The target is the ribosomal silencing factor RsfS from an Acidobacteriota bacterium.

Target sequence: MTQSLLSLPIRLRGAIEAAQSKKSFRIKVLNLQPLQGFADFMIFLGGGSDRQNRAIADAISEHFKDLGEYPLAVEGMEEGNWVALDFGDLVFHVMNEEIRRFYALENLWKDAPKIEIPEEVPPNPLN

Starting antibody Fv, with heavy (H:) and light (L:) chains each numbered sequentially: VH: QVQLQQSGPGLVKPSGTLSLTCAVSGASISSFFLWSWVRQSPGRGLEWIGGIFGSGSTDYSPSLKSRVTMSVDQPKNQFSLHLTSVTAADTAVYYCARLGAGFDYWGQGTLVTVSS VL: DIQLTQSPSSLSVSVGDRVTITCRASQAISNYLAWYQQKPGKAPKLLLYAASRLASGVPSRFSGSGSGTDFTLTISSLQPEDFATYYCQHDYSPIFFGGGTKVEIK

This is the structural model for those sequences.
Amino acid sequence: MTQSLLSLPIRLRGAIEAAQSKKSFRIKVLNLQPLQGFADFMIFLGGGSDRQNRAIADAISEHFKDLGEYPLAVEGMEEGNWVALDFGDLVFHVMNEEIRRFYALENLWKDAPKIEIPEEVPPNPLN
Amino acid sequence: QVQLQQSGPGLVKPSGTLSLTCAVSGASISSFFLWSWVRQSPGRGLEWIGGIFGSGSTDYSPSLKSRVTMSVDQPKNQFSLHLTSVTAADTAVYYCARLGAGFDYWGQGTLVTVSS
Amino acid sequence: DIQLTQSPSSLSVSVGDRVTITCRASQAISNYLAWYQQKPGKAPKLLLYAASRLASGVPSRFSGSGSGTDFTLTISSLQPEDFATYYCQHDYSPIFFGGGTKVEIK
Repeated sequence: MTQSLLSLPIRLRGAIEAAQSKKSFRIKVLNLQPLQGFADFMIFLGGGSDRQNRAIADAISEHFKDLGEYPLAVEGMEEGNWVALDFGDLVFHVMNEEIRRFYALENLWKDAPKIEIPEEVPPNPLN
Repeated sequence: QVQLQQSGPGLVKPSGTLSLTCAVSGASISSFFLWSWVRQSPGRGLEWIGGIFGSGSTDYSPSLKSRVTMSVDQPKNQFSLHLTSVTAADTAVYYCARLGAGFDYWGQGTLVTVSS
Repeated sequence: DIQLTQSPSSLSVSVGDRVTITCRASQAISNYLAWYQQKPGKAPKLLLYAASRLASGVPSRFSGSGSGTDFTLTISSLQPEDFATYYCQHDYSPIFFGGGTKVEIK
């Protein structure tokens, strides 16, 4: 099931913009609200390297810090191949493509509405 | 002290284009807030028109989408609204506003009257 | 689209009264709701965000509660400067505001 970008909270849309500013790709958002999960949305994304994944995770965290929000838990930041950011209602998985395909966590919620973020969104020219 | 300063004409002819600009100071337009336009007409509440991220990515109200264009001028730290094919129903006070967790900073408001 | 219904549309109250305004969403919005105060001729002023968190500089007599579809703004003891119109707003796209609640002097 695929949903429009228009169904996302704006603070989540801002986090996606932050990730894209660090050239994140294949960003997929799962809406867990209909499944009554312990999060409202789960976001799968990543970059081409552990270093890029840390930069993506940092950009997301800084966006939420600007909103006065801090994660409940952060896992994997030091290593960078799989960073999990848990904000309670929003959970981000920043993963290498290899790890993302191997664990296939997205398939655990095959019935959740999903939103795939268009990659033609222009980069911010000041980044 | 983020400030939003609006500019643009307050009188527009029917079928013309409403054009407003919002100059941002004290913050960068490149931040990941949604830079928005909101209008309010007499006897009606607040209506979100749409917004634009610093990247140029837009989100428009479906009821106005066919007539709305927004843009960002990053060198000038400004964002703009264009609303085409206006009628008397578009007469309102127009605000620019920054959306983060809520609309925390607003422009001063511009009354735009659509009249022949 | 997620509609917001505010009630009541107006209140006649006295200084010192406890004021309660409700906002109901047509679909669950978690806690992605903000409250605004607006006085005639002025832009709205953010009071609360994330349903219950006070914006900077907002007096503690303002409080908010709710999650899901039902939200409440409370003014514990109304002050003369609190006579205004109050709006709720959700953070989902497309963004909607409630219809407003005018708080007037009795």

All structures here are computer models, and the effects on binding are predicted from them rather than measured.

The first candidate, L:Asp91Ile in CDR-L3, is predicted to be harmful. The aspartate side chain hydrogen-bonds to the backbone of target Ile10 and Arg11. Isoleucine keeps a main-chain bond to Ile10 and rests against Arg11, but cannot make the side-chain bonds, which probably explains the loss. The starting sequence remains the working design.

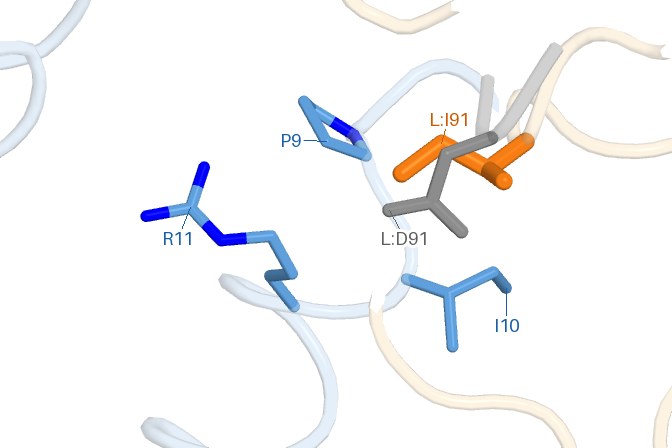
L:Asp91Ile beside target Pro9, Ile10 and Arg11, with the old side chain gray, the new one orange and target residues blue. In every panel, a dashed line is a polar contact in that particular model; a bond that most other predictions lack is treated as absent in the text.

Pairing L:Asp91Phe with L:Pro94Met is also predicted to be harmful. Phenylalanine lies against target Ile10 with none of the aspartate's hydrogen bonds, while methionine only grazes target Leu6. The missing bonds are again a plausible cause, though the two mutations cannot be separated. Neither is kept.

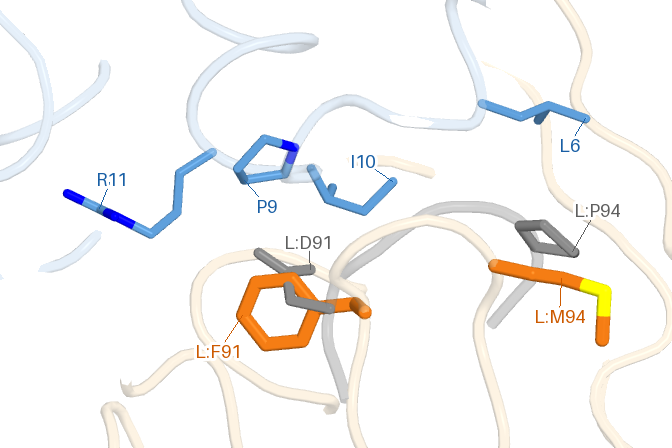
L:Asp91Phe and L:Pro94Met with target Leu6, Pro9, Ile10 and Arg11.

H:Ser57Arg, in CDR-H2, is predicted to be helpful. Serine only brushes target Arg13, Glu17 and Val121, whereas arginine forms a salt bridge with Glu17 and a hydrogen bond to target Gln20. Its length and positive charge appear to suit these polar helix residues. This candidate becomes the working design.

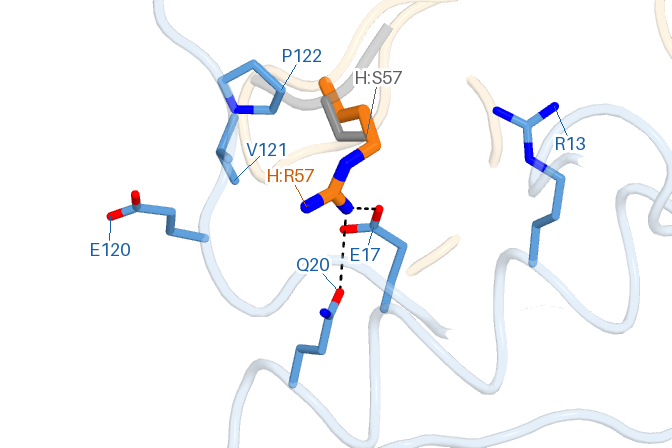
H:Ser57Arg near target Arg13, Glu17 and Gln20.

Combining H:Phe33Leu in CDR-H1 with L:Tyr32Phe in CDR-L1 is predicted to be very harmful. Leucine still contacts target Leu67 but no longer Asp66. Removing the tyrosine hydroxyl eliminates hydrogen bonds to target Asp40 and Asp89, and the ring trades target Phe41 for Arg11. L:Arg53 also loses its bonds to target Gly68 and Glu69. The lost polar contacts may matter most, but either mutation could be responsible, and both are dropped.

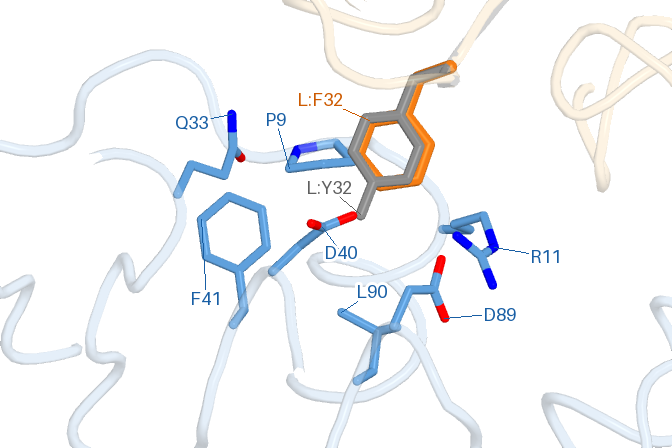
L:Tyr32Phe among target Pro9, Arg11, Asp40, Phe41 and Asp89.

For H:Gly100Phe in CDR-H3 with L:Ser93Phe in CDR-L3, the predicted effect is very harmful. The glycine sits just within reach of target Ile10, Arg11 and Leu67, and the serine skims target Leu6 and Arg13. The mutant cannot be placed reliably on the target, so its contacts are unknown. One or both rings may lack room. The working design stands.

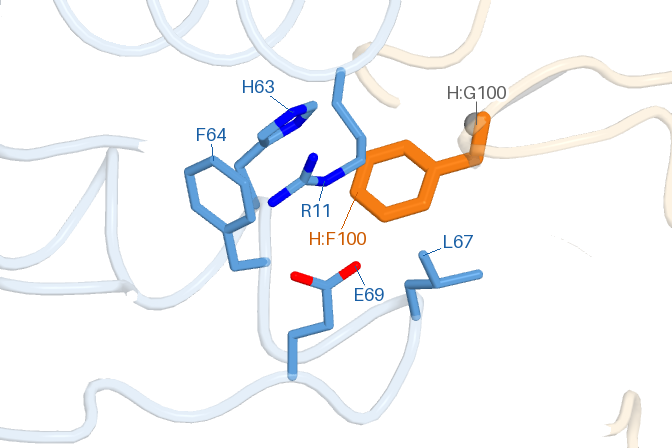
H:Gly100Phe with target Arg11, His63, Phe64, Leu67 and Glu69.

On its own, H:Phe53Ile in CDR-H2 is predicted to be very harmful. The phenylalanine lies against target Arg13 and Glu17, and with isoleucine the modelled complex becomes uncertain. Hydrophobicity alone seems insufficient: a flat ring may cover these long side chains in a way that a branched residue cannot. Phenylalanine stays.

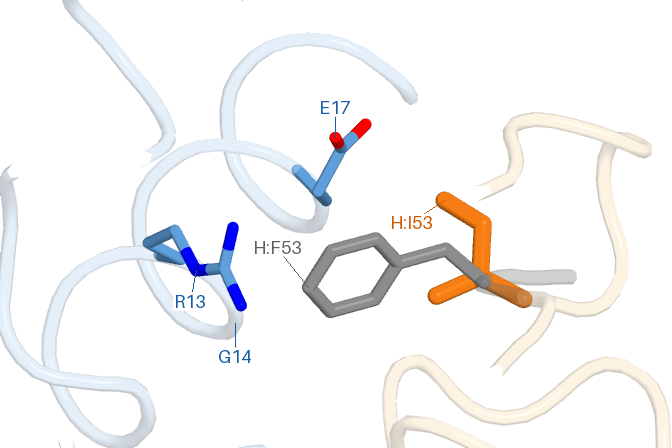
H:Phe53Ile beside target Arg13, Gly14 and Glu17.

The CDR-H1 mutation H:Leu34Ala is predicted to be very harmful as well. Leucine touches target Ile10, while alanine makes no lasting contact with the target. This suggests that the hydrophobic cover over Ile10 matters, although leucine may also support its own loop. The mutation is discarded.

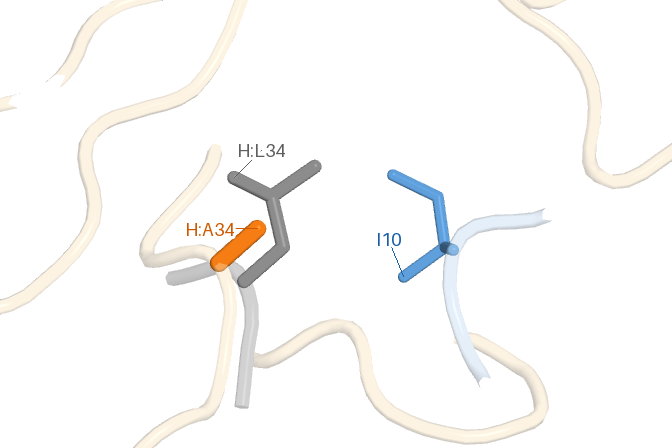
H:Leu34Ala and target Ile10.

Together, H:Leu99Tyr in CDR-H3 and L:Tyr92Phe in CDR-L3 are predicted to be helpful. Both positions keep their target partners, Ile10 for the former and Ser7, Leu8 and Pro9 for the latter. Nearby, H:Ala101 gains contact with target Arg11 and L:Ile95 with Ile10. Meanwhile, H:Phe32 leaves target Gly14, and L:Asp91 loses its side-chain bond to the Ile10 backbone. A closer fit around Ile10 and Arg11 may explain the gain, but neither mutation can be credited alone. Both join H:Arg57 in the working design.

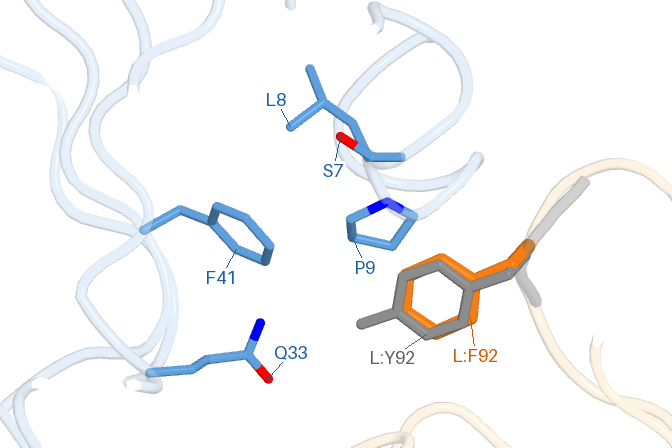
L:Tyr92Phe with target Ser7, Leu8, Pro9, Gln33 and Phe41.

A candidate carrying H:Ser55Tyr in CDR-H2 and L:Arg53Gln in CDR-L2 is predicted to be harmful. Tyrosine exchanges the serine's hydrogen bond to target Glu17 for glancing contact with target Pro122, Pro123 and Asn124. Glutamine loses the arginine's salt bridge to target Glu69 and its bond to the Gly68 backbone. Either loss could account for the result, and neither mutation is carried forward.

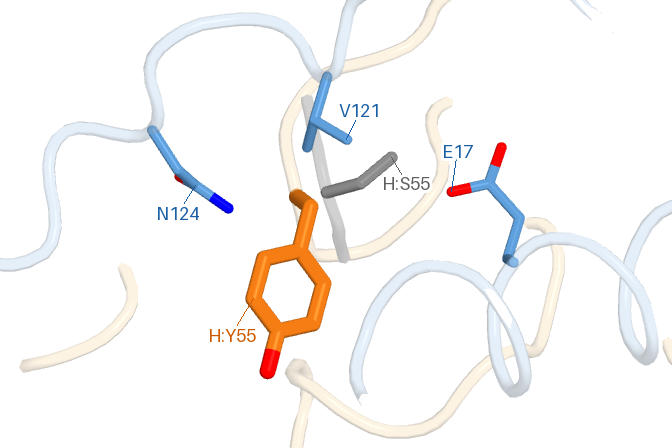
H:Ser55Tyr near target Glu17, Val121 and Asn124.

In CDR-H2, H:Gly56Ile plus the reversion H:Arg57Ser is predicted to be harmful. Neither glycine nor isoleucine at H:56 engages the target consistently. The restored serine hydrogen-bonds to target Glu17, but the salt bridge and the Gln20 bond disappear, as does the bond from H:Ser55 to Glu17. This agrees with arginine's earlier benefit, though replacing glycine may also strain the loop. The working design is unchanged.

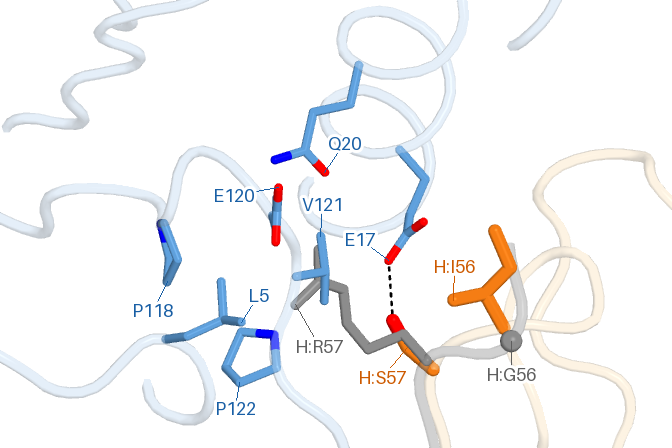
H:Gly56Ile and H:Arg57Ser with target Glu17, Gln20, Glu120 and Val121.

Making H:Phe32Leu in CDR-H1 alongside L:Asp91Asn is predicted to be very harmful. The phenylalanine spans target Glu17, Ala18, Ser21 and His63, while the aspartate holds the target backbone at Ile10 and Arg11. No dependable arrangement emerges for the mutant, so contacts cannot show which change matters. Leucine offers less surface, and asparagine lacks the charge that may suit the start of this helix. Both are set aside.

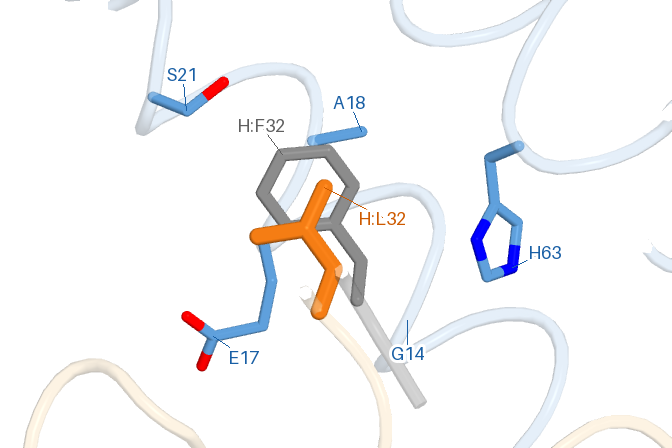
H:Phe32Leu among target Gly14, Glu17, Ala18, Ser21 and His63.

H:Asp59Tyr, in CDR-H2, is predicted to be harmful. A salt bridge to target Arg13 gives way to packing against Leu6 and Arg13, and H:Ala101 loses touch with target Arg11. The added surface apparently does not repay the lost charge pair, so aspartate is retained.

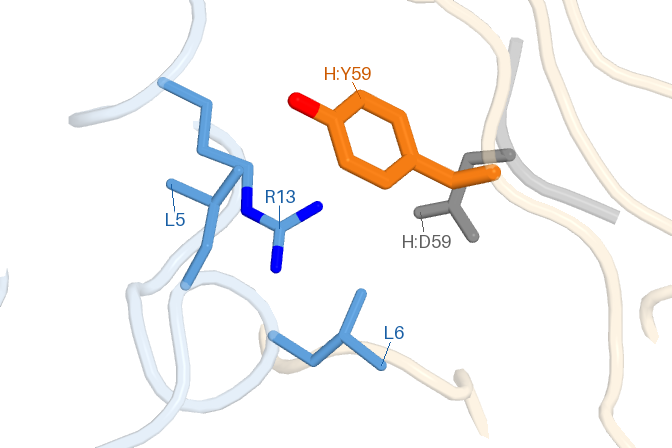
H:Asp59Tyr beside target Leu5, Leu6 and Arg13.

With H:Phe53Gly, the predicted effect is very harmful. The position's contact with target Arg13 and Glu17 vanishes. Despite some gains elsewhere, H:Phe32, H:Leu34 and H:Ser55 also lose their contacts with target His63, Ile10 and Glu17, respectively. Taken with the isoleucine result, this suggests that the ring helps seat the surrounding heavy-chain loops. It stays in the working design.

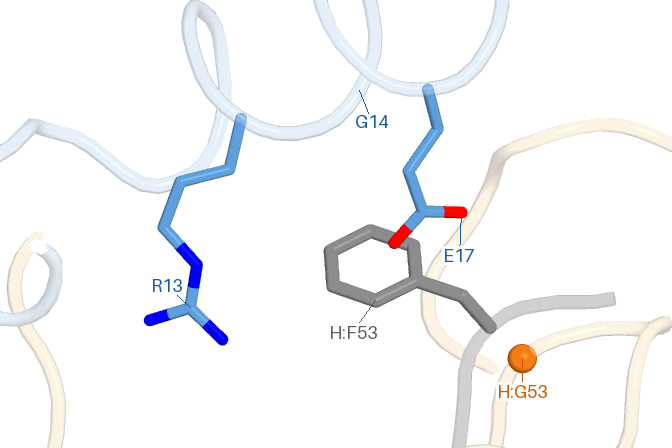
H:Phe53Gly with target Arg13, Gly14 and Glu17.

The CDR-L1 mutation L:Tyr32Arg is predicted to be harmful. Tyrosine nestles against target Pro9, Asp40 and Phe41 and hydrogen-bonds to Asp40 and Asp89. Arginine might seem a match for those acids, but it pairs with target Glu69 instead and lies close to the positively charged target Arg11. L:Ser30 also loses its bond to Asp40. Repulsion and the lost bonds probably outweigh the new salt bridge, and the mutation is not adopted.

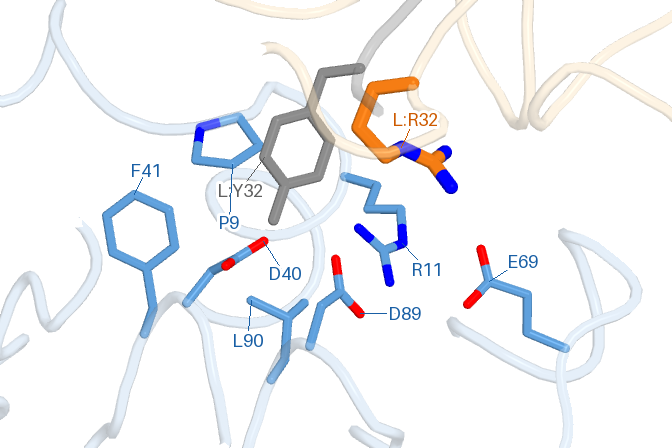
L:Tyr32Arg among target Pro9, Arg11, Asp40, Phe41, Glu69 and Asp89.

The best design overall carries H:Ser57Arg, H:Leu99Tyr and L:Tyr92Phe. It is predicted to bind far better than the starting antibody, and its interface is modelled with confidence.

Final sequence: VH: QVQLQQSGPGLVKPSGTLSLTCAVSGASISSFFLWSWVRQSPGRGLEWIGGIFGSGRTDYSPSLKSRVTMSVDQPKNQFSLHLTSVTAADTAVYYCARYGAGFDYWGQGTLVTVSS VL: DIQLTQSPSSLSVSVGDRVTITCRASQAISNYLAWYQQKPGKAPKLLLYAASRLASGVPSRFSGSGSGTDFTLTISSLQPEDFATYYCQHDFSPIFFGGGTKVEIK

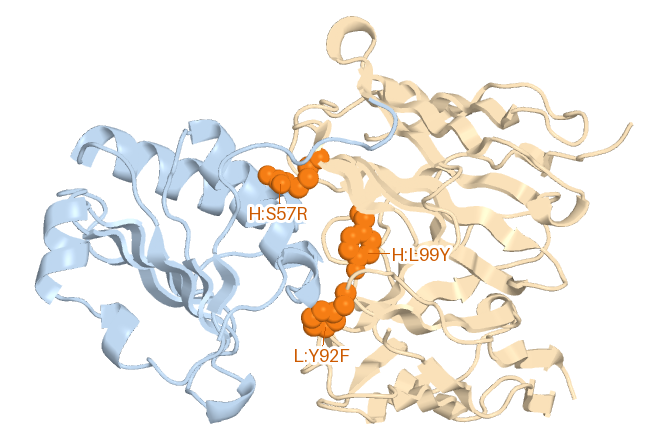
The final complex, with the target pale blue, the binder pale orange and the mutated side chains as orange spheres.

Against RsfS, the predictions favor hydrophobic cover around target Ile10, supplied by H:Leu34, H:Tyr99 and L:Ile95, with L:Phe92 along target Ser7 to Pro9 and L:Asp91 bonding to the adjacent backbone. Along the target helix from Arg13 to Ser21, they favor an aromatic ring at H:53 and possibly H:32, flanked by complementary charges: H:Asp59 for Arg13 and H:Arg57 for Glu17. Beside target Asp40 and Asp89, they favor L:Tyr32, which offers both a ring and a hydroxyl. A small hydrogen-bonding residue at H:55 and an arginine at L:53 facing target Glu69 also look worth keeping, though they were changed only together.

The predictions argue against shrinking H:Leu34, removing the H:Phe53 ring, trading salt bridges or backbone hydrogen bonds for bulk, and placing positive charge beside target Arg11. They also disfavor adding large rings at H:100 and L:93 at the same time.